# Side-chain changes in a minibinder against YgiN

The target was the quinol monooxygenase YgiN.

Target sequence: MSSPDTVHLGYLVRFEARPEHAEEFGRLLGGAALDLARAEEGTTVWFPLRLGPTTFGVFDAFPDEDARQAHLHGRIRDLLRAEGPRLLAAPVEVLPVDVLGAKLPTGESVTVL

Starting binder sequence: SEDAAAFRYALRYVYRFFGPREEVRRRIRIHAFRRLRARNGNGVYYTLEFSVVGRPRTVIYFL

Computed backbone of the complex, before any changes:
């Protein structure tokens, strides 16, 4: 396993909420989904984002592929499967990314090698 | 079948939203289409992994 403080792999995720449910979807991301993310040992960072009136996102990152796969198959996916058809206007778009470096509150910088 | 219908829908989605012009559509590469089982139920969902040449891969979740 890579260093537990190393941010190496991530996702950029895009959600398009139905206009009549945009506020509820935002509350889901910042509430129940964020709570689930906080419970995931291998999820180093998880940032729910509002990108526009009906557009939301997540940036998240992981120390290695095993941690990323554990997140992908975790309880947030189950939550989105349960609520997504009602709240979202489009399929969820997931872009796997390599994280080239990070500056985090408990340290000055994290460099992924 | 349900899987075939899901695949056709997924392809239509990708070409519509990621290939708005013919020259871009010709640059789309389909890498995988997967049927996945929901953790706590009998439900299934699908993913389509694709790229546009010169761009990173994207995975679409059809929940």

All structures and outcomes described here were predicted by computation, and none was measured.

## Y15L and L63P

The first mutant changed binder Y15, a helix residue with no lasting target contact, and the terminal L63, which rested against target L80 and R81. Incorporating Y15L and L63P was predicted to reduce affinity, so the starting design remained the current lead.

The mutant could not be placed reliably on the target. Proline may have removed a useful hydrophobic contact or constrained the backbone, but neither change was tested alone.

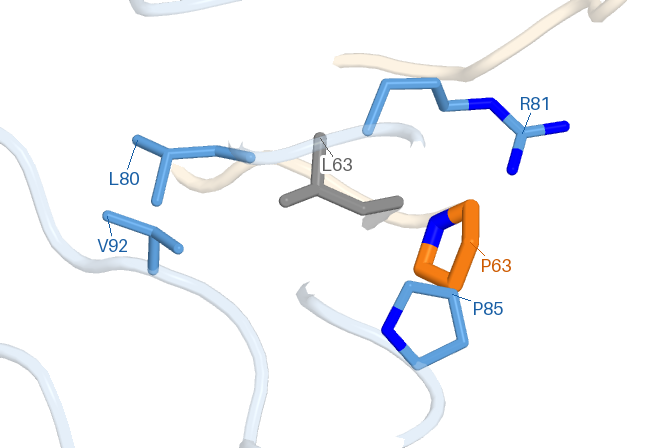
L63P near target L80, R81, P85 and V92 (blue), with the old side chain gray, the new one orange and the mutant superimposed on the earlier pose. In every panel, a dashed line is a polar contact in that particular model; a bond that most other predictions lack is treated as absent in the text.

## A10L and V59L

Binder A10, in the helix, had no regular partner, while V59, in the third strand, shared a backbone hydrogen bond with target V94. With A10L and V59L, the modelled binder appeared to bind far more tightly, and this mutant became the current lead.

Both leucines met target P91, and L59 also reached E93. Binder Y9, Y13 and A38 gained contacts with target P91, A90 and R81, respectively. The third strand seemed to slide by one residue, as binder I60 replaced Y61 in backbone pairing with target V92. Fuller hydrophobic coverage of target P91 probably helped, though the credit belongs to the pair.

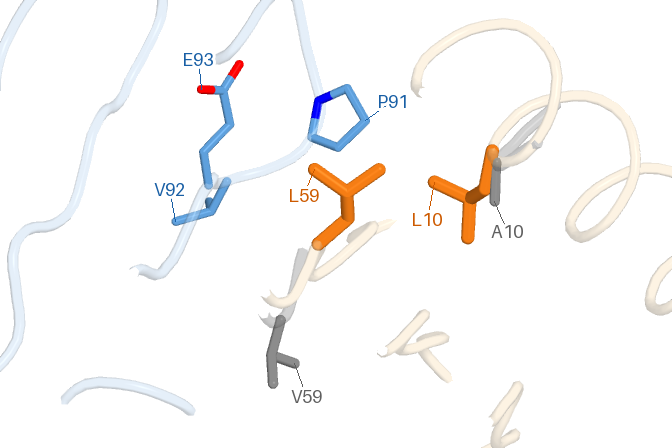
A10L and V59L near target P91, V92 and E93, with the earlier binder superimposed on the new pose.

## A38D

Binder A38 lay in a loop against target R81. As a result of A38D, predicted affinity roughly held, and the change was not kept.

The aspartate formed a salt bridge with target R81 but sat near the negatively charged target D78, and binder R39 lost its hydrogen bond to the backbone of target H73. These gains and costs may have cancelled.

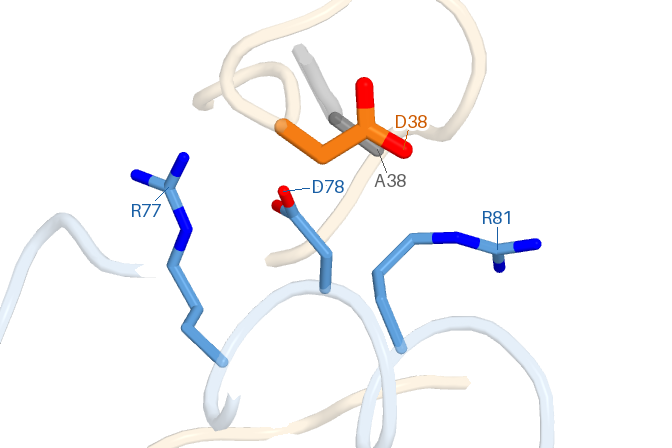
A38D beside target R77, D78 and R81.

## G43D and F62T

Binder loop residue G43 only grazed target R81, whereas F62, near the chain's end, nestled among target R77, L80, R81, P85 and V92. All told, the G43D and F62T mutant was predicted to bind far more weakly, and it was dropped.

No dependable bound arrangement emerged. Threonine would fill much less of the space occupied by the ring, and replacing glycine can strain a loop, so either change could have contributed.

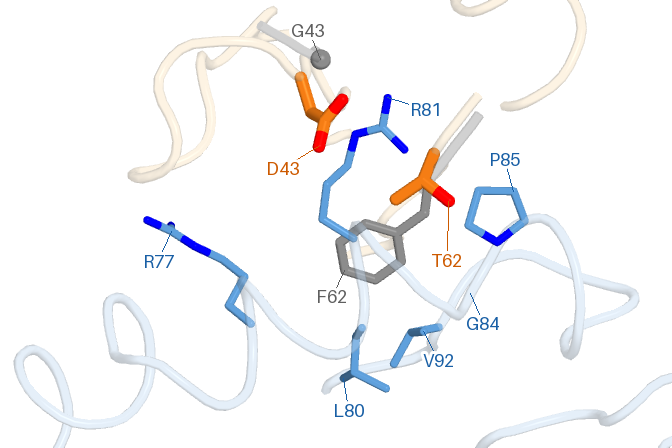
F62T and G43D superimposed on the earlier pose, near target R77, L80, R81, G84, P85 and V92.

## Y61F

Binder Y61, in the third strand, lightly brushed target P91. The modelled complex with the Y61F mutant was less tight than that of the current lead, so tyrosine stayed.

Phenylalanine made the same glancing contact, leaving the cost of losing the hydroxyl unexplained.

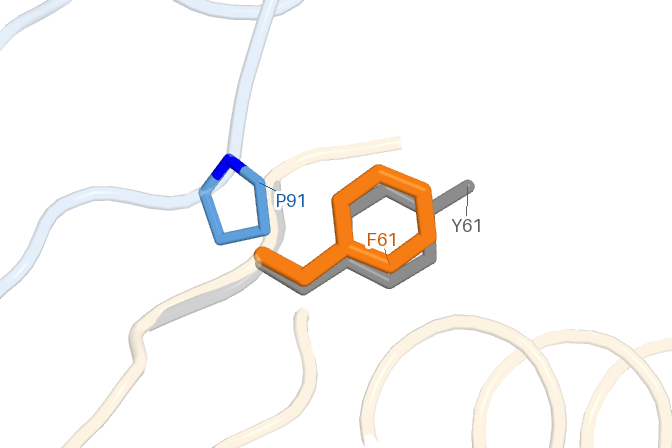
Y61F beside target P91.

## L10V

Binder L10 reached from the helix to target P91. Incorporating L10V was predicted to reduce affinity sharply, and leucine was retained.

The mutant had no convincing placement on the target. Valine is shorter and less favorable in helices, so it probably supported this contact poorly despite being hydrophobic too.

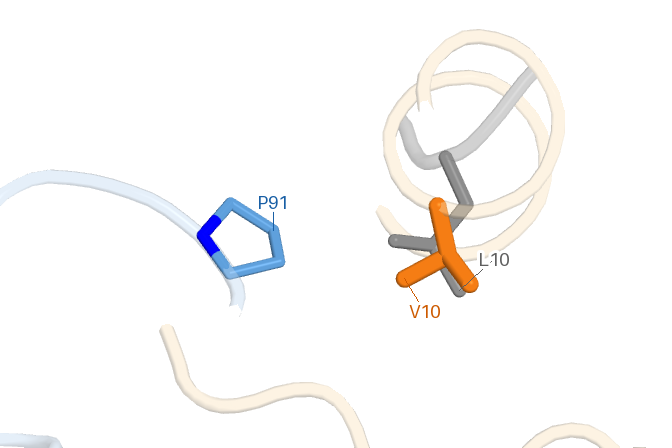
L10V beside target P91.

## Y45W

Binder Y45, in the second strand, lay against target R77 and R81 and hydrogen-bonded to R77. With Y45W, the modelled binder appeared to bind less tightly, and the current lead stood.

Tryptophan still touched both arginines but made no hydrogen bond, and the salt bridge between binder R39 and target D78 disappeared. The larger ring apparently could not make up for these polar interactions.

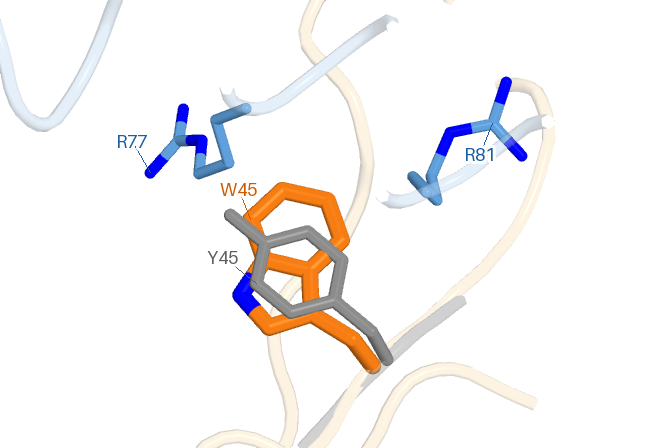
Y45W beside target R77 and R81.

## F18R

Binder F18, in the helix, leaned on target E93. As a result of F18R, predicted affinity decreased, and the change was discarded.

Although opposite in charge to target E93, the arginine found no stable partner, and binder Y13 lost its hydrogen bond to that glutamate. The phenylalanine may have helped hold the two in position.

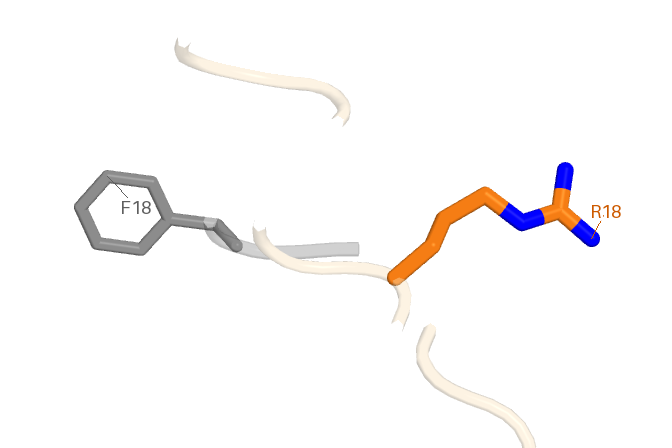
F18R, with the earlier binder superimposed on the new pose and no target residue near enough to be drawn.

## Y9W and Y45E

Binder Y9, in the helix, touched target P91, while binder Y45 engaged target R77 and R81. All told, the Y9W and Y45E mutant was predicted to bind about as strongly as the current lead, and neither change was kept.

Tryptophan preserved the proline contact, and glutamate formed salt bridges with both arginines. Binder Y61 settled against target P91, but binder R39 lost its bond to target H73 and approached the like-charged R81. Charge pairing may have substituted for the contacts of binder Y45, although the two changes could also have offset each other.

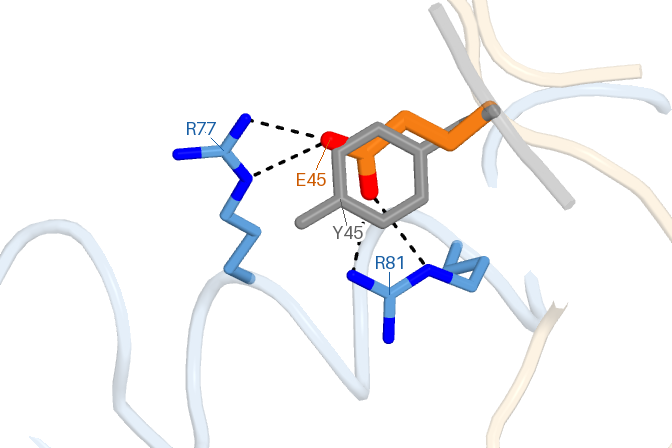
Y45E beside target R77 and R81.

## R55M

Binder R55, in the third strand, had no persistent contact with the target. The modelled complex with the R55M mutant was about as tight as that of the current lead, which stayed in place.

Methionine also left the target alone, suggesting a peripheral position. Binder A38 lost its contact with target R81 at no evident cost.

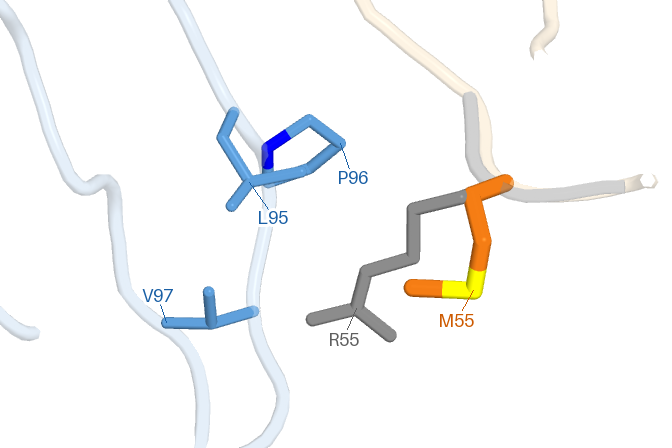
R55M near target L95, P96 and V97.

## Y9W and I60Y

This mutant changed binder Y9, against target P91, and binder I60, a third-strand residue that paired with the backbone of target V92 and touched V94. Incorporating Y9W and I60Y was predicted to reduce affinity greatly, so both were set aside.

Those contacts survived and the new tyrosine reached target L72, while binder R39 lost its bond to target H73. The contacts do not explain so large a drop. Crowding at binder position 60 is plausible, since Y9W had been tolerated alongside Y45E, but I60Y was never isolated.

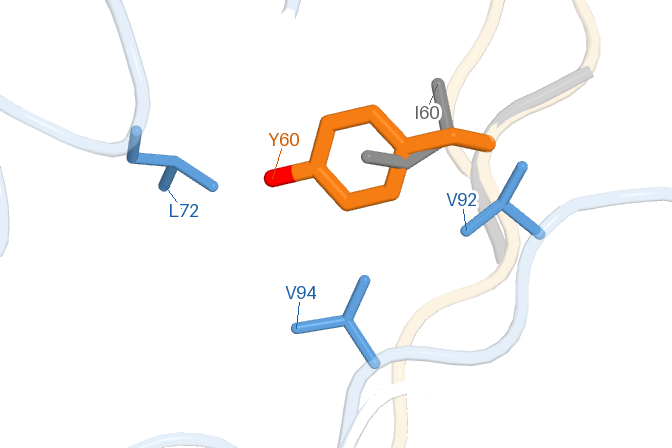
I60Y beside target L72, V92 and V94.

## R55A

Binder R55, without a target partner in the third strand, was next shortened to alanine. With R55A, the modelled binder appeared to bind about as tightly, and the current lead was unchanged.

Alanine made no lasting contact either. Together with R55M, this suggested that neither length nor charge mattered much here.

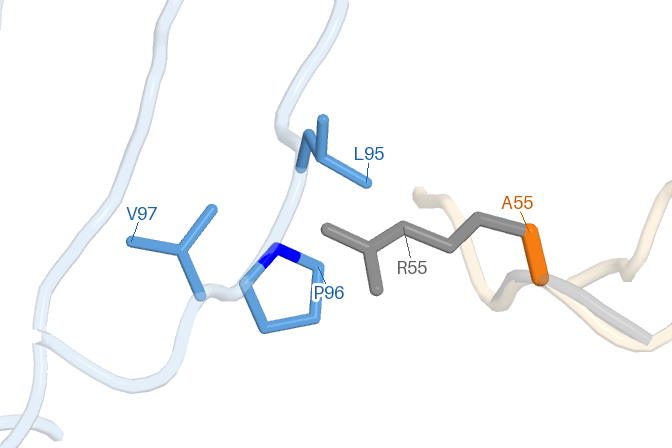
R55A near target L95, P96 and V97.

## Y9K

Binder Y9 rested on target P91. As a result of Y9K, predicted affinity fell steeply, and tyrosine was retained.

Lysine did not engage the target. Aromatic rings stack well against proline, and a flexible, charged chain probably offered no comparable surface.

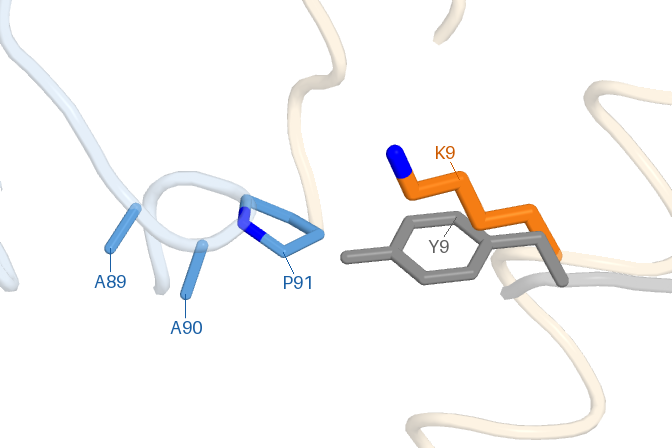
Y9K near target A89, A90 and P91.

## I30A and R57Y

Binder I30, in the first strand, had no regular target contact, while R57, in the third, lay along target L95. All told, the I30A and R57Y mutant was predicted to bind much like the current lead, and it was not carried forward.

Alanine stayed off the interface, tyrosine maintained the contact with target L95, and binder L63 gained a backbone hydrogen bond to target R81. The target's leucine may accept either an arginine's hydrocarbon stem or a ring.

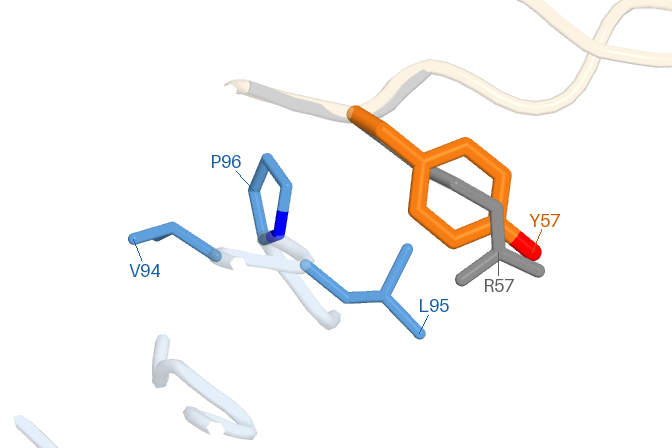
R57Y beside target V94, L95 and P96.

## F62K and L63E

At the binder's tail, F62 occupied the patch formed by target R77, L80, R81, P85 and V92, while binder L63 just skimmed target P85. The modelled complex with the F62K and L63E mutant was far weaker than that of the current lead, and both changes were rejected.

The mutant's position on the target was uncertain. Lysine would bring positive charge among nonpolar residues and arginines, a likely penalty, though the glutamate may also have contributed.

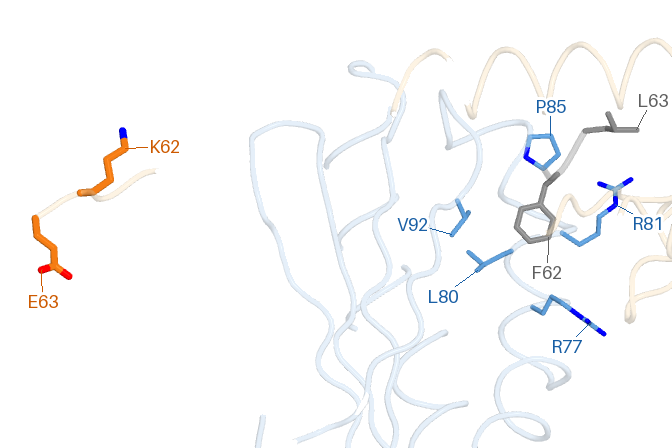
F62K and L63E superimposed on the earlier pose, near target R77, L80, R81, P85 and V92.

## F17R

Binder F17, in the helix, made no consistent contact with the target. Incorporating F17R was predicted to boost affinity, and this mutant became the current lead.

The arginine formed a salt bridge with target E93 and lay against target R14, while binder Y61 gained a firmer contact with target P91. Attraction to the glutamate apparently outweighed repulsion between the arginines. The contrast with F18R suggests that a complementary charge helps only when positioned to meet its partner.

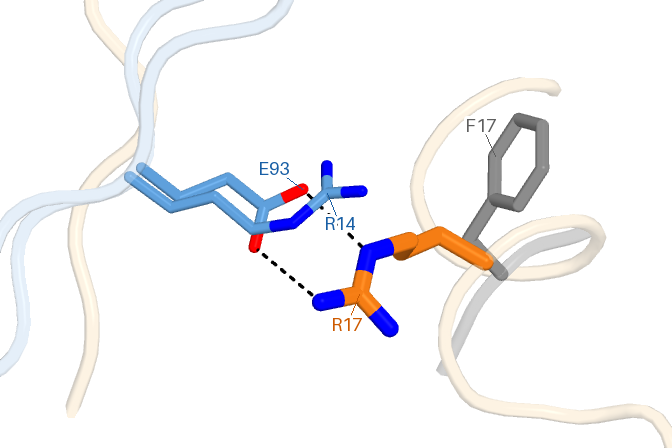
F17R beside target R14 and E93.

## Y13A

Binder Y13 extended from the helix across target A90, P91 and E93, hydrogen-bonding to E93. With Y13A, the modelled binder appeared to bind far less tightly, so the current lead stood.

Alanine reached only target P91. Binder R17, Y45 and Y61 also lost their packing against target E93, R81 and P91, respectively, and a new salt bridge from binder R57 to target E93 did not compensate. The tyrosine probably steadied the wider interface as well as making its own contacts.

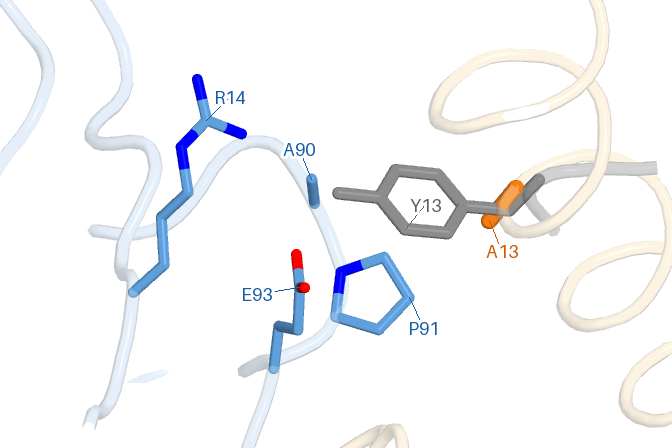
Y13A near target R14, A90, P91 and E93.

## R39D and V44D

Binder loop residue R39 formed a salt bridge with target D78 and a hydrogen bond to the backbone of target H73, but lay near the positive target R75. Binder V44, in the second strand, made a backbone hydrogen bond to target R81. As a result of R39D and V44D, predicted affinity stayed about level, and neither change was adopted.

Binder D39 instead formed a salt bridge with target R77 and a backbone hydrogen bond to D78, while binder D44 kept the bond to target R81. Binder F18, Y45 and Y61 lost their packing against target E93, R81 and P91, respectively. A better charge match with the target's arginine-rich helix may have balanced those losses.

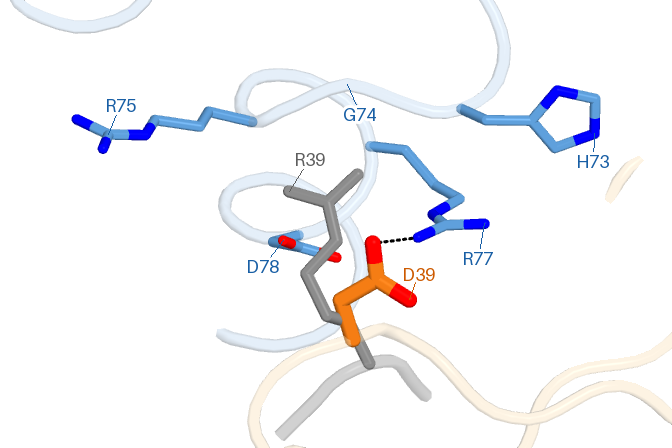
R39D near target H73, G74, R75, R77 and D78.

## What the predictions favor against YgiN

The best design carried A10L, F17R and V59L. It had a confidently modelled interface and was predicted to bind far more strongly than the start.

Final sequence: SEDAAAFRYLLRYVYRRFGPREEVRRRIRIHAFRRLRARNGNGVYYTLEFSVVGRPRTLIYFL

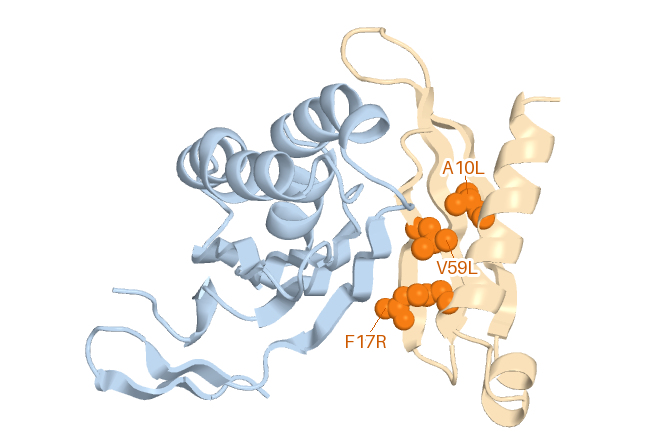
The whole final complex, with the target pale blue, the binder pale orange and the side chains that differ from the start as orange spheres.

The predictions favor surrounding target P91 with substantial hydrophobic side chains: on the binder, a ring at position 9, tyrosines at 13 and 61, and leucines at 10 and 59, although L59 was never tested alone. Target E93 is best served by a hydrogen bond from binder Y13, a salt bridge from R17 and contact with F18.

Binder T58 and I60 pair through their backbones with target V94 and V92, and binder F62 fills the patch around target L80 and P85. Near target R77 and R81, binder position 45 appears to suit a side chain that can accept a hydrogen bond, whether tyrosine or possibly glutamate. Binder positions 38 and 55 tolerated substitution, as did 30, 39, 44 and 57 in paired changes.

The predictions argue against shrinking binder L10 or Y13, putting positive charge at 9 or 18, using tryptophan at 45 or removing the hydroxyl at 61. On the less certain evidence of paired changes, they also discourage a bulky ring at 60 and a small or charged residue at 62.